# Reshaping a nanobody against a PPOX class F420-dependent oxidoreductase

The target, an oxidoreductase from unclassified Caldilineaceae: MKLSDIGNPKYIALETFRQNGQAVRTPVWTVAQEGKLLVWTQGDSWKVRRARNNPRVRVARCDMRGNVQGPWVECVVRSISDDEETKRAMAGLLRRKYPFAVAVLSLIAVIRGTNKGQVVVEIGDV

The starting nanobody, numbered sequentially rather than by an antibody scheme: QVQLQESGGGLVQAGGSLRLSCTASGRTSLISDTGWFRQAPGKDREFVAAISGSGGYTDNAGSVKGRFTISRDNAKNTVYLQMNSLKPEDTAVYYCAAELRLGPGGLGDKIYWGQGTQVTVSS

Predicted complex (target, then binder):
């Protein structure tokens, strides 16, 4: 299985691994781009911490609650970036995919003060 | 919202033990993982240990493996860090951290931090 077989779903179940090897499943929004999956999430989160410690991850299509709806793909986190140019590019991709949802979530993030802590996680094939 | 209150810090001789507590209040049903970080003067905050919401799975940094044990009491909304065989290099402010799931898509997931408790290990 390759990441291209995932397509461009709204949610993926992202499994990151504890140091003891146990998987932790987190449903996240994603955007597919040139054979990679991009995830926009909080940098100060356990999923990102686990990914920094172990970049090997698994992904599958899922619903918003994380119920898996397709095969698992073994993959790797290629980068985790808080660079403003990267975040702006991601926002552009998300705006084309979810124009209303991005506007609402961006406004909520500004009100709650979480917009400065966001990162883009780039996931690629092994 | 969730509030985290650490307790149990203090001064201890090398080789001694302390138990830290982190009690959560507020919307605690949204908490997934809870853990401990520490920050020594002039250093970055570093991971110490974490425990799952069910309490069935734990994770420890290599530097504290075998010496520190994380546990939880869900009836009290409290997570404990038992610190044994303490060394001067364990001296730091220890912070409790809990992750809340605040919406679909993972964008709203956020770690909430306690105020910290000082642990000082004298030689």
């Amino acid at each position: 299985m390759k990441l291209s077989d995932i397509g461009n779903p709204k949610y993926i179940a992202l499994e990151t691994f504890r140091q003891n090897g146990q998987a932790v499943r987190t449903p996240v929004w994603t955007v597919a781009q040139e054979g990679k999956l991009l995830v926009w999430t909080q940098g100060d989160s356990w999923k990102v911490r686990r990914a920094r410690n172990n970049p090997r991850v698994r992904v599958a299509r899922c619903d918003m609650r994380g119920n898996v709806q397709g095969p698992w793909v073994e993959c790797v986190v290629r980068s985790i970036s808080d660079d403003e140019e990267t975040k702006r590019a991601m926002a552009g991709l998300l705006r084309r995919k979810y124009p209303f949802a991005v506007a609402v979530l961006s406004l909520i993030a500004v009100i709650r003060g979480t917009n400065k802590g966001q990162v883009v996680v780039e996931i690629g094939d092994v | 919202q969730v509030q985290l209150q650490e307790s149990g810090g203090g001064l201890v001789q090398a080789g001694g033990s302390l138990r830290l507590s982190c009690t959560a209040s507020g919307r605690t049903s949204l908490i997934s993982d809870t853990g401990w970080f520490r920050q020594a003067p002039g250093k970055d905050r570093e991971f110490v240990a974490a425990i799952s919401g069910s309490g069935g799975y734990t994770d420890n940094a290599g530097s504290v493996k075998g010496r520190f044990t994380i546990s939880r009491d869900n009836a009290k909304n409290t997570v404990y860090l038992q610190m044994n065989s303490l060394k001067p290099e364990d001296t730091a402010v220890y912070y409790c951290a809990a992750e809340l799931r605040l919406g679909p898509g993972g964008l709203g997931d956020k770690i909430y931090w306690g105020q910290g408790t000082q642990v000082t290990v004298s030689s």

The site centred on target W46, surrounded by the basic R18, K47, R49 and R50. The nanobody covered W46 with framework and CDR residues, laid CDR2 along target residues 18–22, and ran CDR3 past target W29, W40 and T114. All structures and outcomes here were model predictions, untested by experiment. Every replacement was made in the binder, starting from the working design, meaning the best one so far.

## The basic residues and the CDR2 edge

Round 1 was G106A+D109R. The G106 backbone had hydrogen-bonded to target T41, and D109 had formed a salt bridge with target K47. The variant was predicted to perform far worse than the starting design, and could not be placed reliably on the target. An arginine facing K47 probably turned attraction into repulsion, though the alanine may also have crowded the loop.

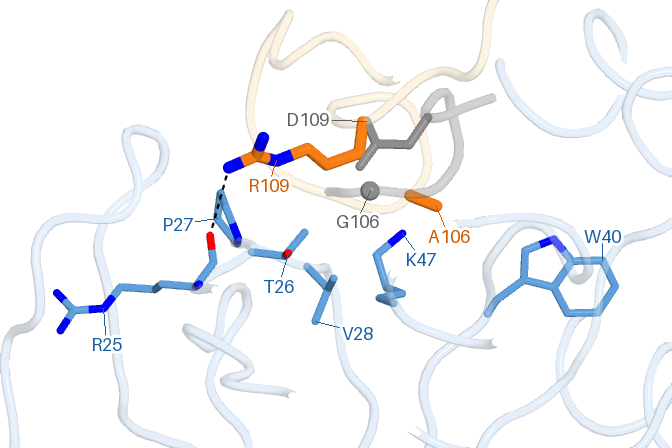
G106A+D109R near target P27, W40 and K47, with old side chains gray, new ones orange and target residues blue. The close-ups each come from a single predicted structure, whose polar contacts are dashed; the description keeps to bonds found in a majority of the models.

Round 2 tried G35T+Y57I+G106R. G35 had grazed target W46, Y57 had rested against target Q22, and G106 had bonded to target T41. With these installed, the nanobody was modelled as an inferior binder, with no dependable pose. Either glycine site may have lacked room for the new side chain.

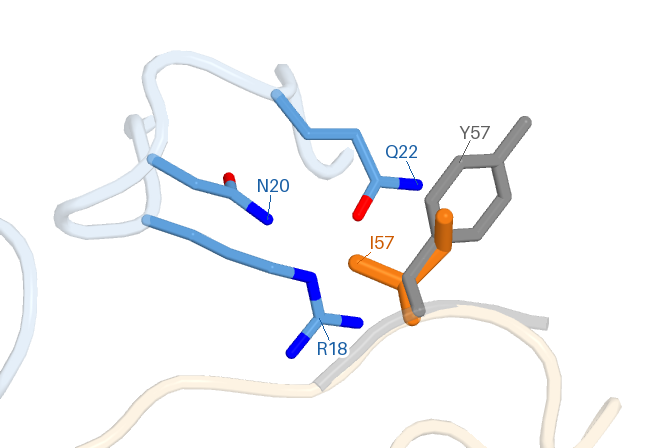
Y57I, overlaid on the earlier pose, with target R18, N20 and Q22.

Round 3 tested Y57F alone, removing the hydroxyl from the ring lying against target Q22. Predicted binding paralleled that of the working design, which was retained. Phenylalanine made the same contact, so the hydroxyl appeared dispensable.

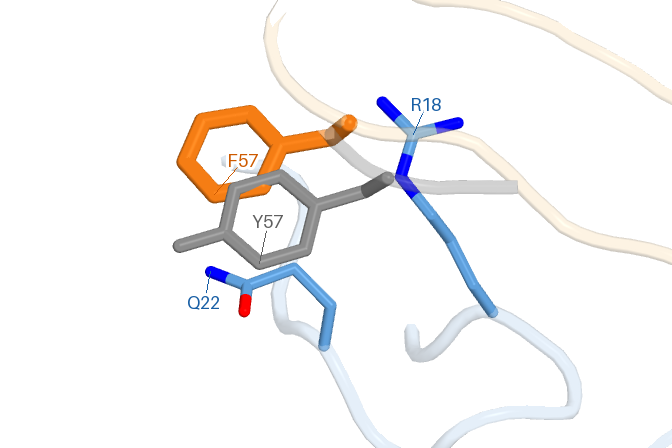
Y57F beside target R18 and Q22.

Round 4 combined D33Y+L102M. D33 had paired with target R18 and R50, besides packing and backbone-bonding against target W46, while L102 had only brushed target R112. Given these replacements, the nanobody was expected to bind far worse. No convincing complex emerged, and losing the acid between two arginines seemed the likelier cause.

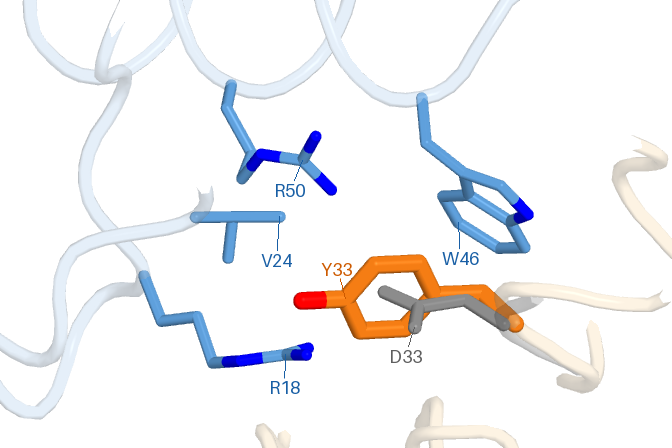
D33Y, superimposed on the earlier pose, among target R18, W46 and R50.

## CDR3 along the R112 helix

Round 5 introduced L100N+G108L+I111V. Neither L100 nor G108 had touched the target consistently, whereas I111 had packed against target D44, S45 and W46 and shared a backbone hydrogen bond with D44. The variant was predicted to perform better and became the working design.

N100 now hydrogen-bonded to target R112. Binder L108 lay against the target helix at L105, I108 and A109, with its backbone also bonding to R112, while V111 kept only the D44 packing. The binder's G105 switched its backbone bond from target W29 to P27. Engaging the helix plausibly outweighed the lost contacts, although no replacement was isolated.

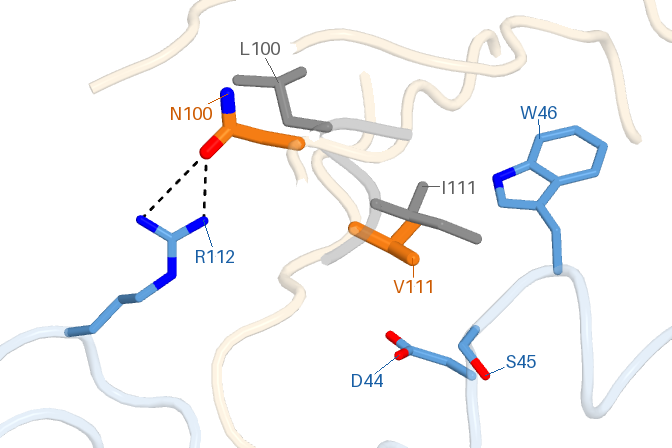
I111V+L100N with target D44, S45, W46 and R112.

Round 6 was L102K+G106P+L107N. L102 now rested on target R112, and G106 lightly touched target T41, Q42 and K47. L107 had packed against target W40 and Q118, with backbone bonds to Q42 and T114. The result was modelled as a far inferior binder, without a trustworthy pose. Lysine could have repelled R112, proline restricted the backbone, and asparagine was a poor match for a tryptophan face.

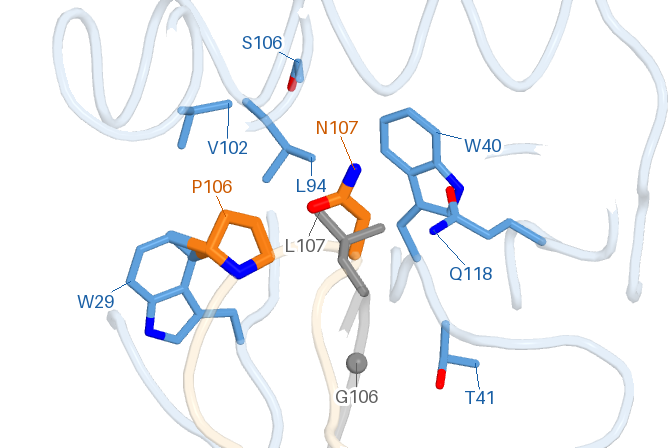
L107N+G106P near target W29, W40, T41 and Q118.

Round 7 tried Y57H+R101G+G106V. Y57 had leaned on target Q22, while R101 had skimmed target T26 and R112, and G106 had skimmed target T41, Q42 and K47. Predicted binding fell far below that of the working design, and the placement was uncertain. Those light contacts explained little, but moving a glycine within CDR3 may have altered its shape.

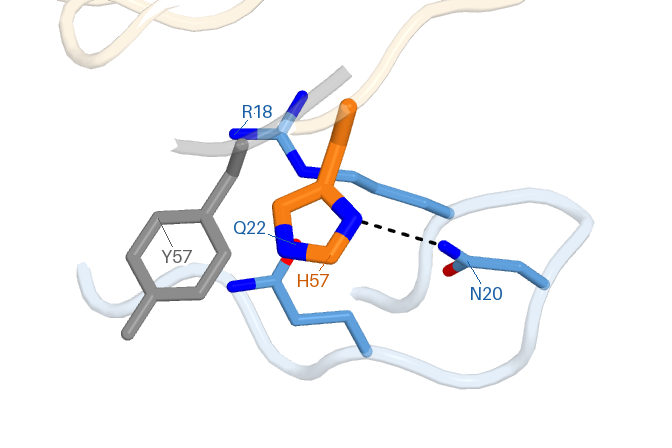
Y57H beside target R18, N20 and Q22.

## The W29 surface and the charged contacts

Round 8 brought D33E+Y57F+P104V. D33 had bridged target R18 and R50 and touched W46, Y57 had contacted target Q22, and P104 had sat against target Y11, P27 and M64. With these changes the nanobody was expected to bind better, and all three were carried forward.

E33 and F57 preserved their predecessors' contacts, while V104 packed against target Y11, W29 and M64. Valine may have suited this hydrophobic patch better, or glutamate may have reached the arginines more comfortably. Y57F had been neutral alone, making it the least likely contributor.

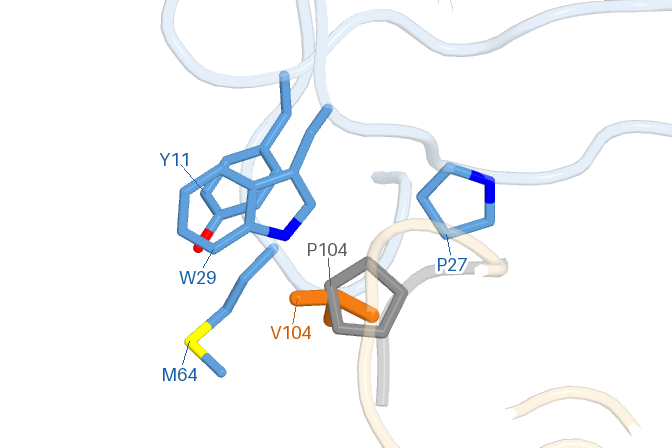
P104V among target Y11, P27, W29 and M64.

Round 9 paired G105F+L108G. Binder G105 had shared a backbone bond with target P27, and binder L108 had covered target L105, I108 and A109 while bonding to R112. The variant was predicted to perform far worse and found no reliable pose. Stripping the leucine from the helix was a plausible cause, though this round could not separate it from the added ring.

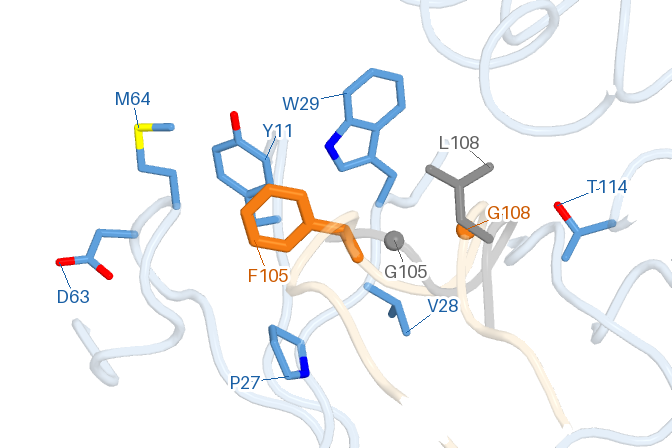
G105F+L108G with target P27, W29, M64 and T114.

Round 10 was E33V+F57E. E33 had held the salt bridges to target R18 and R50 and touched W46, and F57 had lain against target Q22. This pair was modelled as giving a far inferior binder, its position unresolved. As in round 4, position 33 lost its charge, which suggested that the acid mattered, but the ring at 57 disappeared too.

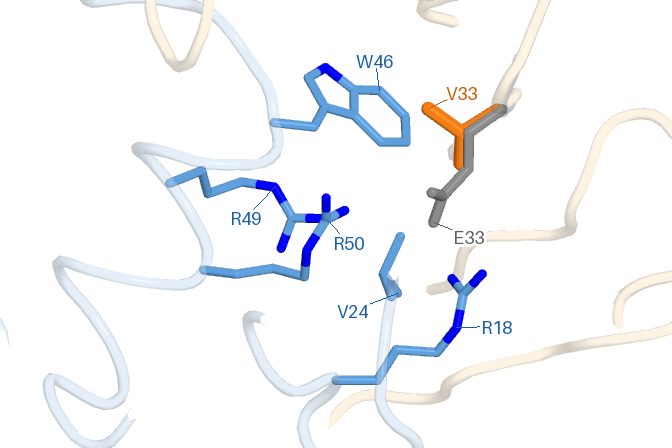
E33V, laid onto the earlier pose, with target R18, W46, R49 and R50.

Round 11 tested D59R+N100E+D109E. D59 had packed against target R18 and Q19 and bonded to the backbone of Q19 and N20. N100 had bonded to target R112, and D109 had paired with target K47. Computed binding badly underperformed the working design, with no credible pose. Arginine at 59 probably could not accept the backbone hydrogen bonds, and would have put a positive charge beside R18.

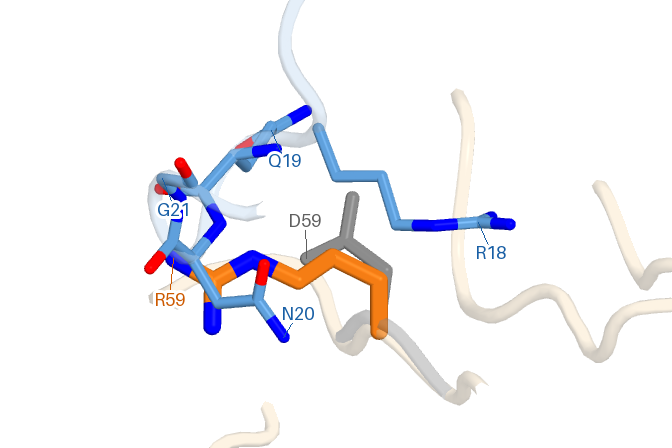
D59R, overlaid on the earlier pose, along target R18, Q19 and N20.

Round 12 tried V104I+G106I+K110D. V104 had contacted target Y11, W29 and M64, and G106 had bonded to target T41. K110 had rested on target T114 and bonded to the R112 backbone. The nanobody was expected to bind worse with these replacements.

I104 kept the same partners, I106 reached target W40 and L94, and D110 engaged target T41 and K47. However, the pose shifted, and the binder lost its F37 contact with target R49, its F57 contact with Q22 and its T58 bond to N20. The new CDR3 interactions apparently came at the expense of the fit elsewhere.

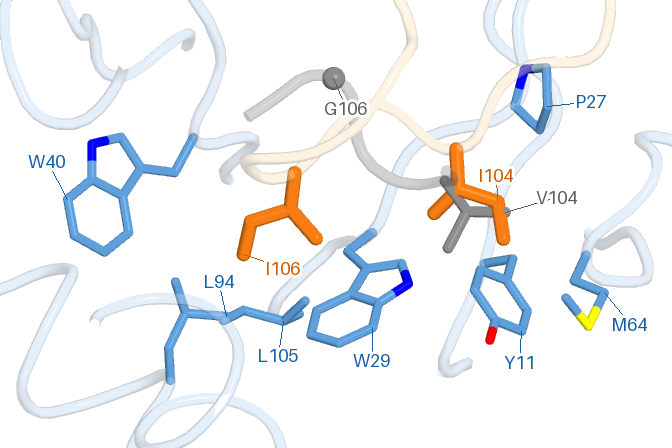
V104I+G106I with target Y11, W29, W40, M64 and L94.

## CDR3 from W40 to R112

Round 13 combined G105F+L107I. G105 had bonded to the target P27 backbone, and L107 had packed against target W40 and Q118, with backbone bonds to Q42 and T114. The variant was predicted to perform better and took over as the working design.

Binder F105 packed against target W29, M64 and L105. I107 kept the leucine's contacts and added target L105, while V104 traded packing on target W29 for a backbone bond to it. Fuller hydrophobic coverage was the likely benefit. Since G105F was tolerated here, the loss in round 9 pointed more towards L108G.

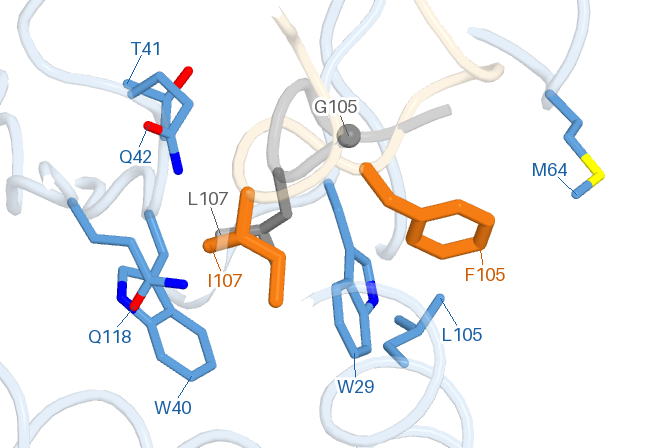
L107I+G105F among target W29, W40, M64, L105 and Q118.

Round 14 was T34S+D109S. T34 had made only glancing contact with target W46, whereas D109 had packed against target Q42 and paired with K47. The variant was modelled as an inferior binder. S34 changed little, but S109 only grazed its neighbours, so the missing salt bridge was the probable cost.

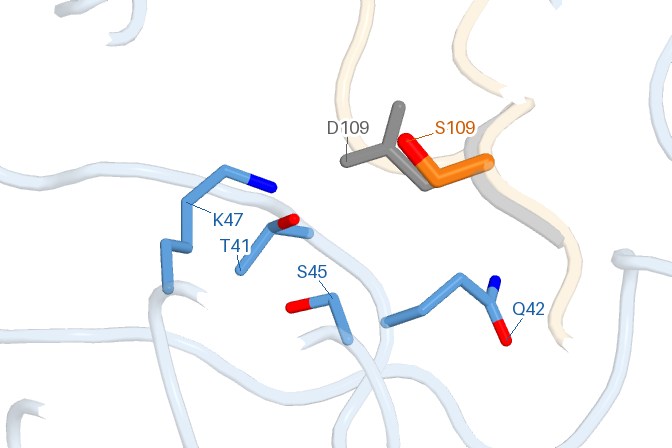
D109S near target T41, Q42, S45 and K47.

Round 15 tried V104P+F105G+L108F. V104 had touched target Y11, P27, V28 and M64 and bonded to W29. F105 had covered target W29, M64 and L105, and binder L108 had engaged target I108, A109 and R112. Predicted binding fell far short of the working design.

P104 packed only against target W29, and G105 hardly touched anything. F108 reached target L105 and A109 but lost I108 and the R112 bond. Much of the hydrophobic contact was gone, which likely explained the drop.

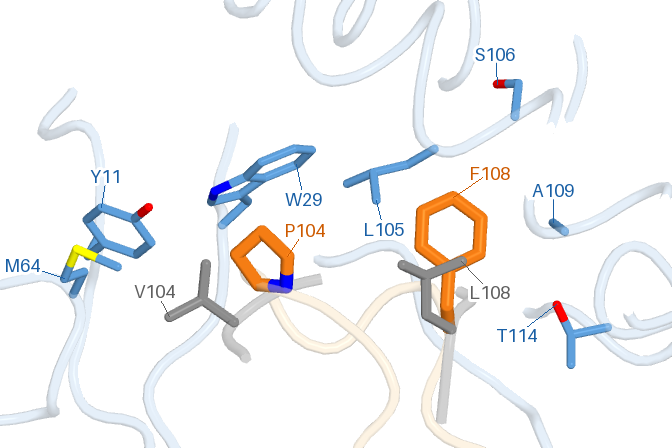
V104P+L108F with target Y11, W29, M64, L105 and A109.

Round 16 tested L102S alone, replacing a leucine that had rested on target R112. With serine there, the nanobody was expected to bind better, and the replacement was kept.

S102 made no lasting target contact, and binder L108 gained packing against target L105 and R112. Yet N100 lost its bonds to R112, and binder R101 came close to the like-charged target R50. The smaller, polar residue may have let the loop settle, but the contacts did not clearly explain the gain.

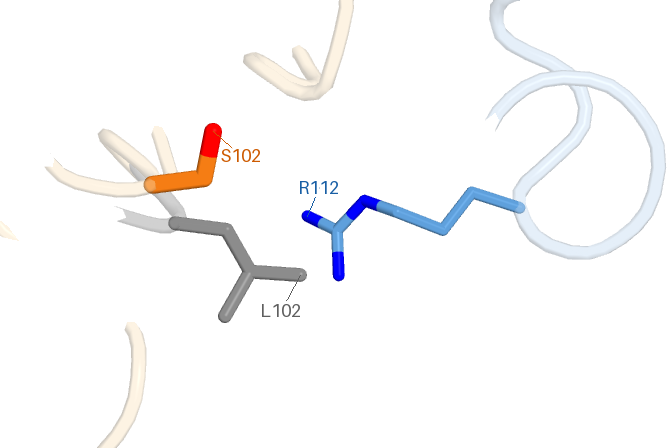
L102S beside target R112.

## The resulting interface

The round 16 design was the best overall, with a confidently modelled interface and far better predicted binding than the start. It carried D33E+Y57F+L100N+L102S+P104V+G105F+L107I+G108L+I111V.

Its sequence: QVQLQESGGGLVQAGGSLRLSCTASGRTSLISETGWFRQAPGKDREFVAAISGSGGFTDNAGSVKGRFTISRDNAKNTVYLQMNSLKPEDTAVYYCAAENRSGVFGILDKVYWGQGTQVTVSS

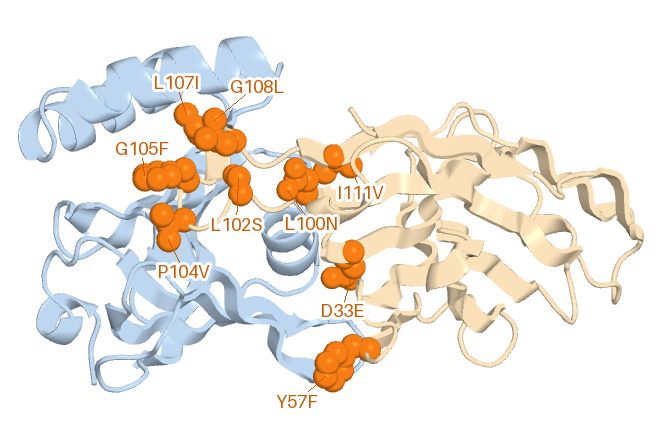
The final complex, with the target pale blue, the binder pale orange and side chains differing from the start as orange spheres.

## What this target wanted from a binder

The predictions favored a hydrophobic CDR3 stretch: binder V104 and F105 over the target's Y11, W29 and M64 patch, I107 against target W40, and L108 on the target's L105–R112 helix. Within that stretch they favored glycine at 106, although its replacements always came with other changes. At 102, serine was preferred to leucine.

Around this stretch, they favored acids at binder 33, 59 and 109, facing target R18, the Q19–N20 backbone and K47, respectively. Either tyrosine or phenylalanine served at 57 against target Q22. Binder F37, A50 and E99 covered target W46 but were never varied.

The changes to avoid, mostly inferred from combined replacements, were neutralizing or reversing those acids, crowding position 106, and removing the hydrophobic side chains from the CDR3 stretch.